# Antibody variants against an acyl carrier protein

The target is an acyl carrier protein from Halomonadaceae: MNEIKSILINMFEMEEDSISENKTLEELGLDSISIVELQSGLEATLGLPSESLSLMSEMTLEDIENSIERLKNDK

The starting antibody Fv, numbered sequentially along its heavy (H:) and light (L:) chains: VH: QVQLVQSGAEVKKPGASVKVSCKASGYTFTIYPMHWVRQAPGQGLEWMGKINPPGGITKYAQNFQDRVTMTRDTSISTAYMELSRLRSDDTAVYYCARDKGIIPLLVLDYWGQGTTVTVSS VL: DIVMSQSPSSLSASVGDRVTITCKSSQSLYRKRRNINLLAWYQQKPGKSPKLLIYWGNKLESGVPDRFSGSGSGTDFTLTISSLQPEDFATYYCQQFVNNVTFGQGTKLEIK

Predicted starting complex, target first:
Amino acid sequence: MNEIKSILINMFEMEEDSISENKTLEELGLDSISIVELQSGLEATLGLPSESLSLMSEMTLEDIENSIERLKNDK
Amino acid sequence: QVQLVQSGAEVKKPGASVKVSCKASGYTFTIYPMHWVRQAPGQGLEWMGKINPPGGITKYAQNFQDRVTMTRDTSISTAYMELSRLRSDDTAVYYCARDKGIIPLLVLDYWGQGTTVTVSS
Amino acid sequence: DIVMSQSPSSLSASVGDRVTITCKSSQSLYRKRRNINLLAWYQQKPGKSPKLLIYWGNKLESGVPDRFSGSGSGTDFTLTISSLQPEDFATYYCQQFVNNVTFGQGTKLEIK
């Protein structure tokens, strides 16, 4: 969760108060290329395989966190 | 080699539903979203929506929001599109198409062969 | 929704001609961070599925002949075929990919 918010604040210059765990990436204002950048940053930061997260604009931050947990538990 | 193979042609009456399948091979099904696009005779391409295979999260075009359901079965690498309350102007070729994935996103690099759905009284 | 408009609706040209097809979007597709446009071009031959030609406004998809090129930025885009071949008879579609997908209405290219 903190990694997701950190990237949103630092890479996309989002205000911390505007970031809600129940908003979708589209509702947060991300477009298709911003989502690619978020996924790449998360995969690099978390040591996940490239292209493993499969982010979509319809995902909330909670959905993303759940996807990260699934990948960490699937070894 | 990436391949998308769709179910065969359908003839339906108004008010019925149709479910088209799209079996993927040659790539990891759960990495790439699947889109559905239709084309009425002599008309252009119309995007219907997409599904993300791992979680089954969908996004539908506004015009189809209340009539379309997209699902998938990851065990057989197959996506499905169901359109309900059919009318004659739903007569079209229905395509599945693979999202190119992470780079770029929402660009469709491989397409199924198309499924003709005819809706007639 | 972003509206995509193409022109012309159809055109005829001879083998060897330079052909241009235009596409306009109702909103800017330009993204400054990567200096790209969220626009793609597709070719569809009669009776066949569409084929991706270009994405990011000007990036050629692998296996596409280099006589195809994309240009423009923001709201105005052009697909160019530098020397028309007989196999280029097709309908061409532009597509935006900001958050969803919208296609232009298509441009039918006929070879004289």

All structures and outcomes here are computed predictions, untested by experiment.

## Step 1: H:I31V

True or false: is H:I31V predicted to outperform the starting design in binding the target?

Result: False, the two tie. Neither isoleucine nor the smaller valine at this CDR-H1 position gives a reliably placed complex, so there are no contacts to compare. The start remains the parent sequence, the best design so far, on which the next swap is made.

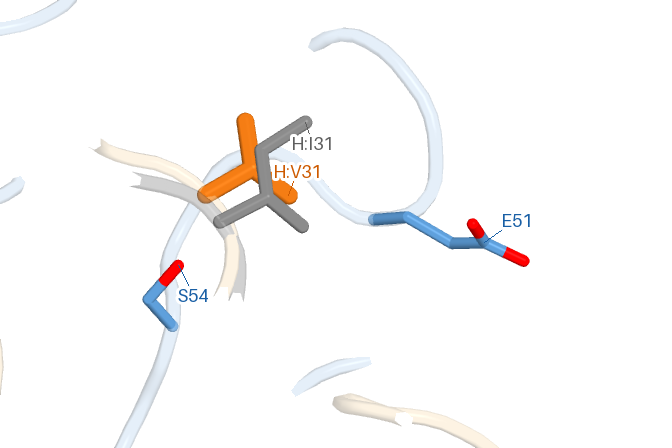
H:I31V near target Glu51 and Ser54, with the old side chain gray, the new one orange and target residues blue. Here and below, any dashes link polar atoms that lie close in one sampled model; the text goes by what most predictions agree on, which may be fewer bonds.

## Step 2: H:I102R

Is the antibody a worse binder after H:I102R?

Result: No, it is predicted to bind better. The complex now takes a definite arrangement. In CDR-H3, H:Arg102 forms a salt bridge with target Glu43, lies against Gln39 and Glu51, and hydrogen bonds to the Leu53 backbone. A long, positive side chain probably suits this acidic patch better than a hydrocarbon does. The swap is kept.

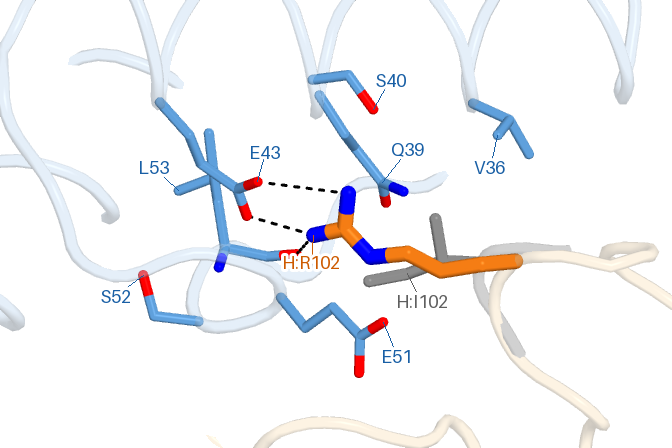
H:I102R with target Gln39, Glu43, Glu51 and Leu53.

## Step 3: L:R31H

Good or bad for binding: L:R31H?

Result: Bad, by prediction. In CDR-L1, L:Arg31 makes a salt bridge with target Asp31. Histidine offers a hydrogen bond instead, and both it and L:Leu38 pick up contact with target Ile33. Histidine is mostly neutral, so the lost charge pairing plausibly outweighs the added packing. Arginine stays.

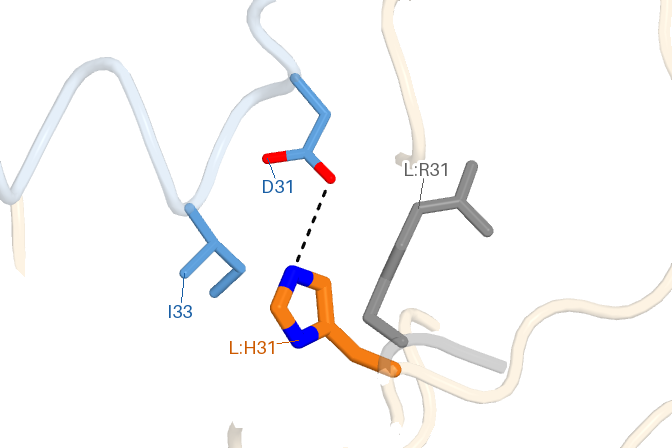
L:R31H beside target Asp31 and Ile33.

## Step 4: H:I31S

Does the H:I31S variant gain or lose affinity?

Result: It gains predicted affinity. H:Ile31 rests against target Ser52, whereas serine hydrogen bonds to the backbone of Glu51. A small hydroxyl side chain seems a better partner for this loop's exposed backbone.

Other contacts shift too. H:Pro33 meets target Met56, H:Asn52 meets Ser54, and H:Arg102 bonds to the Glu51 backbone, while H:Ile57 leaves Met56 and H:Arg102 leaves Gln39. Serine joins the parent sequence.

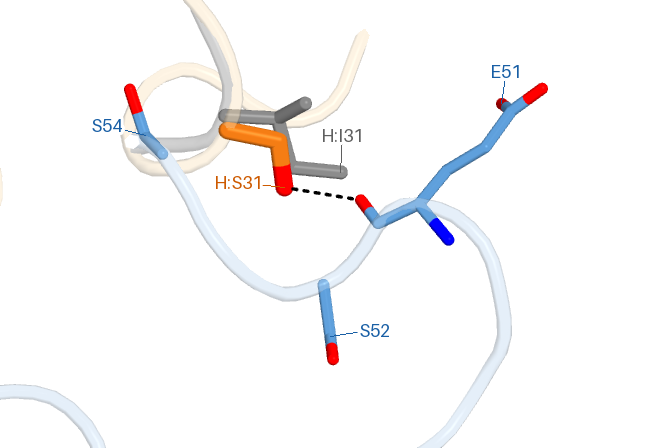
H:I31S with target Glu51, Ser52 and Ser54.

## Step 5: H:P54D

True or false: would H:P54D beat the parent sequence in predicted binding?

Result: True, it would. Proline at this CDR-H2 position only grazes target Ser54 and Arg70. Aspartate hydrogen bonds to Ser67 and forms a salt bridge with Arg70, both on a target helix. That match of charge likely explains the gain, even though H:Asn52 loses its packing against target Ser54. Aspartate is carried forward.

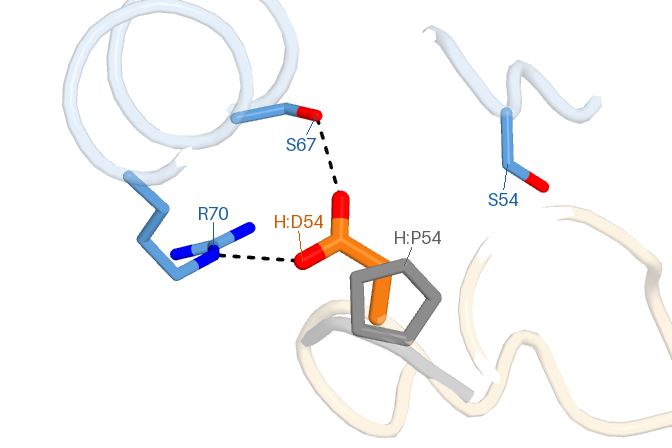
H:P54D with target Ser54, Ser67 and Arg70.

## Step 6: H:K59R/L105A

Does H:K59R/L105A make a worse binder than the parent sequence?

Result: No, modelled binding improves. In CDR-H2, H:Lys59 simply lies against target Glu58; arginine keeps that contact and adds salt bridges to Glu26 and Glu58. In CDR-H3, H:Leu105 packs against target Ser32 and Ile35, while alanine just brushes Ser32 and Val36. L:Arg34 also loses its packing with target Glu37.

The new charge pairs are a tempting explanation, but neither swap is tested alone, so neither can take the credit. Both are kept.

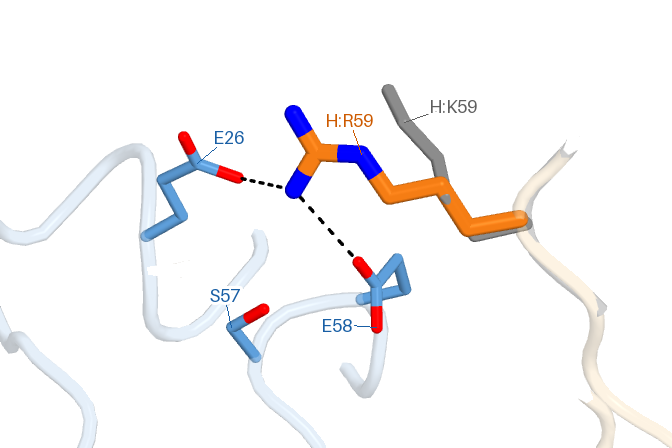
H:K59R with target Glu26, Ser57 and Glu58.

## Step 7: H:K50N/A105N

Is H:K50N/A105N good or bad for binding?

Result: Bad, as computed. In CDR-H2, H:Lys50 touches target Met56 and forms a salt bridge with Glu58; asparagine retains only the Met56 contact. H:Asn105 sits more closely against target Ser32 and Val36 than alanine does, and hydrogen bonds to the Ser32 backbone. H:Arg59 gains a hydrogen bond to target Ser57, but H:Leu106 and L:Arg34 lose packing with Ser32 and Ile33, respectively.

The missing salt bridge may be the cost, though the swaps cannot be separated. Both are dropped.

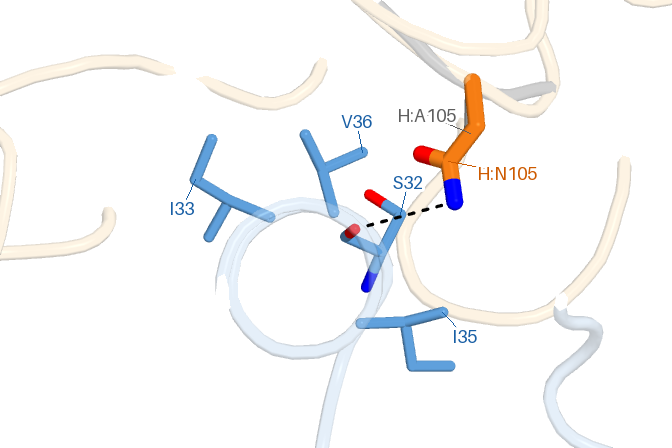
H:A105N with target Ser32, Ile33, Ile35 and Val36.

## Step 8: H:T58K

Is affinity gained or lost with H:T58K?

Result: Lost, and the predicted loss is large. H:Thr58 in CDR-H2 hardly reaches target Glu58, and lysine finds no lasting partner, so direct contacts do not explain the drop. Elsewhere, hydrogen bonds vanish between H:Ser31 and target Glu51 and between H:Asn52 and target Ser54, although L:Arg34 regains packing with Glu37. Lysine may disturb how the heavy-chain loops sit. Threonine stays.

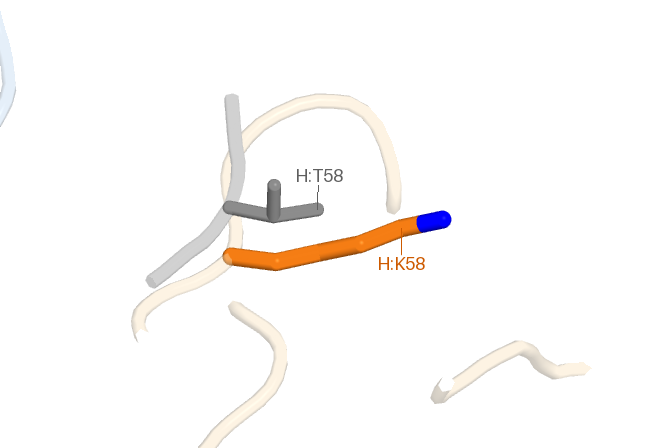
H:T58K, with no target residue near enough to draw.

## Step 9: H:R102D

True or false: is H:R102D expected to bind better than the parent sequence?

Result: False, it is expected to underperform. Aspartate still touches target Glu51, but it gives up arginine's salt bridge to Glu43 and puts a negative charge beside that of Glu51. Lost attraction and added repulsion probably both count. A new backbone hydrogen bond from H:Ser31 to target Ser54 and packing of L:Arg34 against Glu37 do not compensate. Arginine is retained.

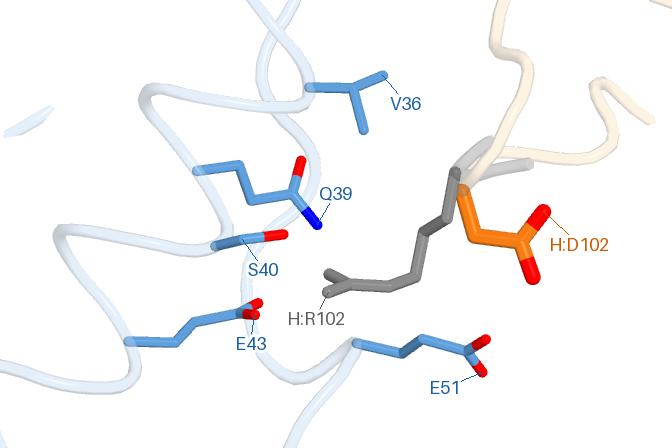
H:R102D with target Gln39, Glu43 and Glu51.

## Step 10: H:G55N

Is binding any worse after H:G55N?

Result: No, predicted binding is about the same. Glycine at this CDR-H2 position skims target Arg70, and asparagine makes only glancing contact with Met59, Ser67 and Arg70. There appears to be room for a side chain, but this one gains no firm hold. The parent sequence is unchanged.

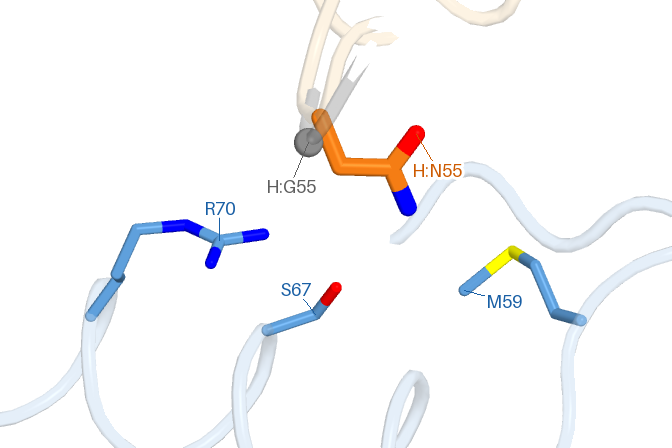
H:G55N near target Met59, Ser67 and Arg70.

## Step 11: H:S31G/G55E

Good or bad for binding: H:S31G/G55E?

Result: Bad, the prediction says. H:Ser31 hydrogen bonds to the backbone of target Glu51 and Ser52, whereas glycine merely brushes that loop. H:Glu55 does much more than the glycine it replaces, packing against and hydrogen bonding to target Ser67 and forming a salt bridge with Arg70. H:Tyr32 gains packing with target Glu51, and H:Asn52 loses a hydrogen bond to Ser54.

Losing the serine hydroxyl may outweigh the gains, or glutamate may compete with neighbouring H:Asp54 for the same partners. This pair cannot settle which, and neither swap is kept.

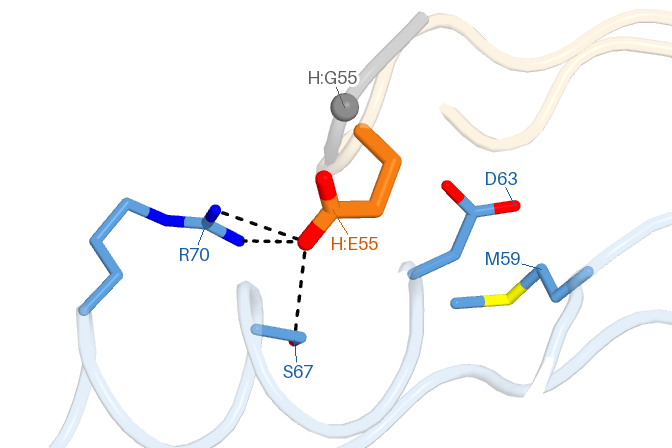
H:G55E with target Met59, Asp63, Ser67 and Arg70.

## Step 12: H:R102Y

Does H:R102Y raise or lower affinity for the target?

Result: It lowers the computed affinity. Tyrosine preserves the packing against target Glu51 but cannot form the salt bridge with Glu43. As with aspartate, H:Ser31 gains a backbone hydrogen bond to target Ser54 and L:Arg34 packs against Glu37. Isoleucine, aspartate and tyrosine all trail arginine here, which suggests that positive charge matters more than bulk. Arginine stays.

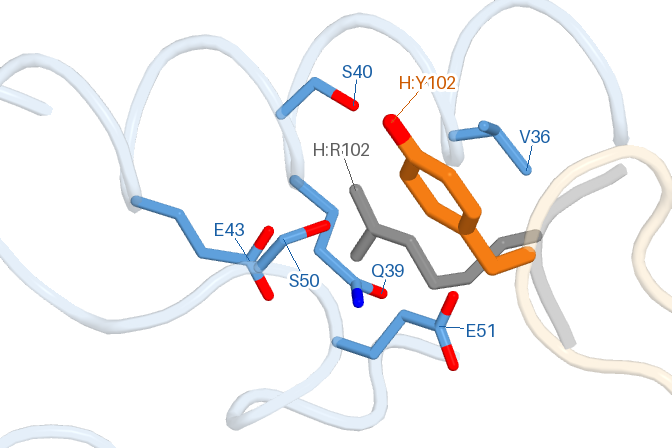
H:R102Y with target Gln39, Glu43, Ser50 and Glu51.

## Step 13: H:T30E

True or false: would H:T30E outdo the parent sequence in modelled binding?

Result: False, they would tie. Threonine and glutamate alike make only marginal contact with target Ser54. This CDR-H1 position seems to lie at the rim, where the added charge has no partner. The swap is not adopted.

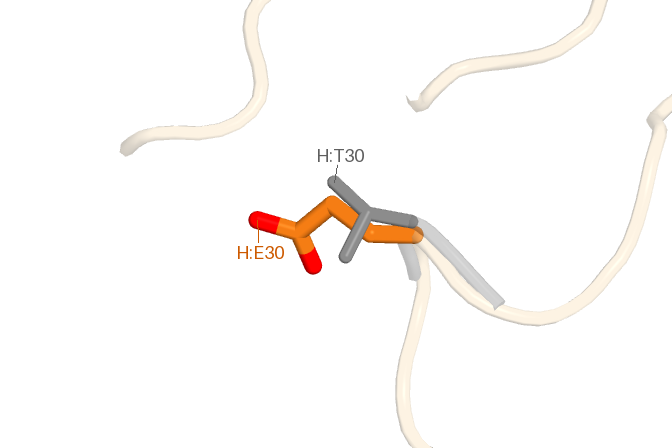
H:T30E, with no target residue close enough to show.

## Step 14: H:D54Y

Is the H:D54Y variant a worse binder than the parent sequence?

Result: Yes, it is predicted to bind far worse. Tyrosine leans against target Arg70 but loses aspartate's salt bridge to it and the hydrogen bond to Ser67. Hydrogen bonds from H:Ser31 to target Glu51 and from H:Asn52 to Ser54 also go. Beyond removing the charge, the bulky ring may unsettle nearby contacts. Aspartate remains.

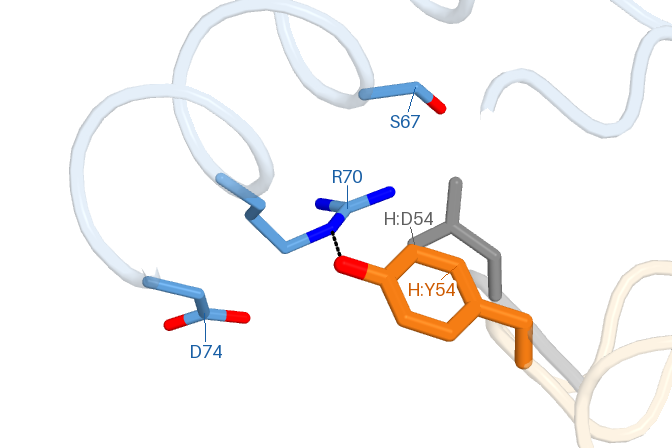
H:D54Y with target Ser67, Arg70 and Asp74.

## Step 15: H:L106N

Is H:L106N good or bad for binding?

Result: Neither, according to the prediction. In CDR-H3, H:Leu106 rests against target Ser32, which asparagine scarcely reaches. That packing apparently contributes little. The parent sequence keeps leucine.

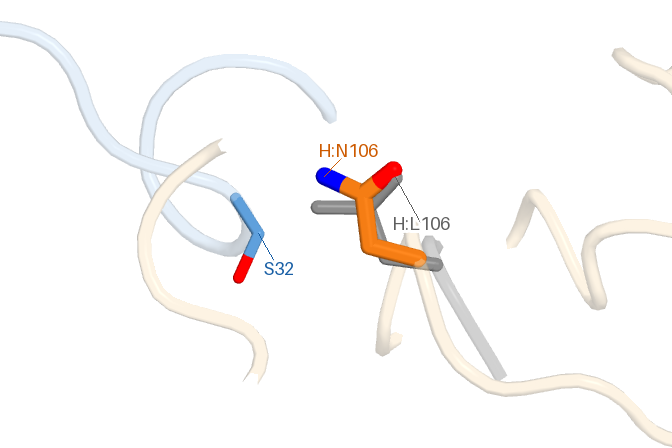
H:L106N beside target Ser32.

## The design with H:I31S/P54D/K59R/I102R/L105A

The best design overall is predicted to bind far better than the start, with a confidently modelled interface.

Its sequence: VH: QVQLVQSGAEVKKPGASVKVSCKASGYTFTSYPMHWVRQAPGQGLEWMGKINPDGGITRYAQNFQDRVTMTRDTSISTAYMELSRLRSDDTAVYYCARDKGRIPALVLDYWGQGTTVTVSS VL: DIVMSQSPSSLSASVGDRVTITCKSSQSLYRKRRNINLLAWYQQKPGKSPKLLIYWGNKLESGVPDRFSGSGSGTDFTLTISSLQPEDFATYYCQQFVNNVTFGQGTKLEIK

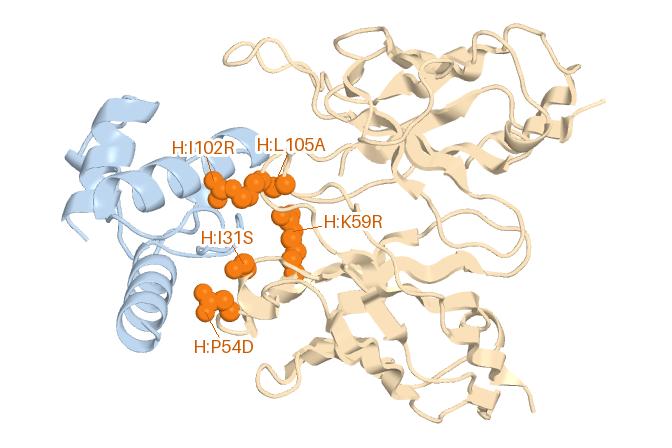
The whole final complex, with the target pale blue, the binder pale orange and side chains that differ from the start as orange spheres.

## What does this target want from a binder?

The predictions favor positive side chains facing the target's acidic residues. The clearest cases are H:Arg102 at Glu43 and L:Arg31 at Asp31. H:Arg59 at Glu26 and Glu58, and H:Lys50 at Glu58, fit the pattern, though their evidence comes from paired swaps. Where the target is positive, at Arg70, they favor a short acid, H:Asp54. Along the target backbone at Glu51 and Ser52, they favor a small hydrogen-bond donor, H:Ser31.

Other modelled contacts go untested by any swap. H:Asn52 hydrogen bonds to target Ser54 and, with H:Pro33, packs against Met56. L:Arg33 and L:Arg34 pair with target Glu37, and the backbones of L:Phe97 and L:Val98 hold target Ser32.

The predictions disfavor neutral or acidic replacements for H:Arg102, histidine for L:Arg31, a bulky aromatic for H:Asp54, and lysine for H:Thr58, even though that threonine hardly meets the target. The single swaps at H:Thr30, H:Gly55 and H:Leu106 make little difference. Overall, they favor matching each local charge while preserving the hydrogen bonds to the target loop from Glu51 to Ser54.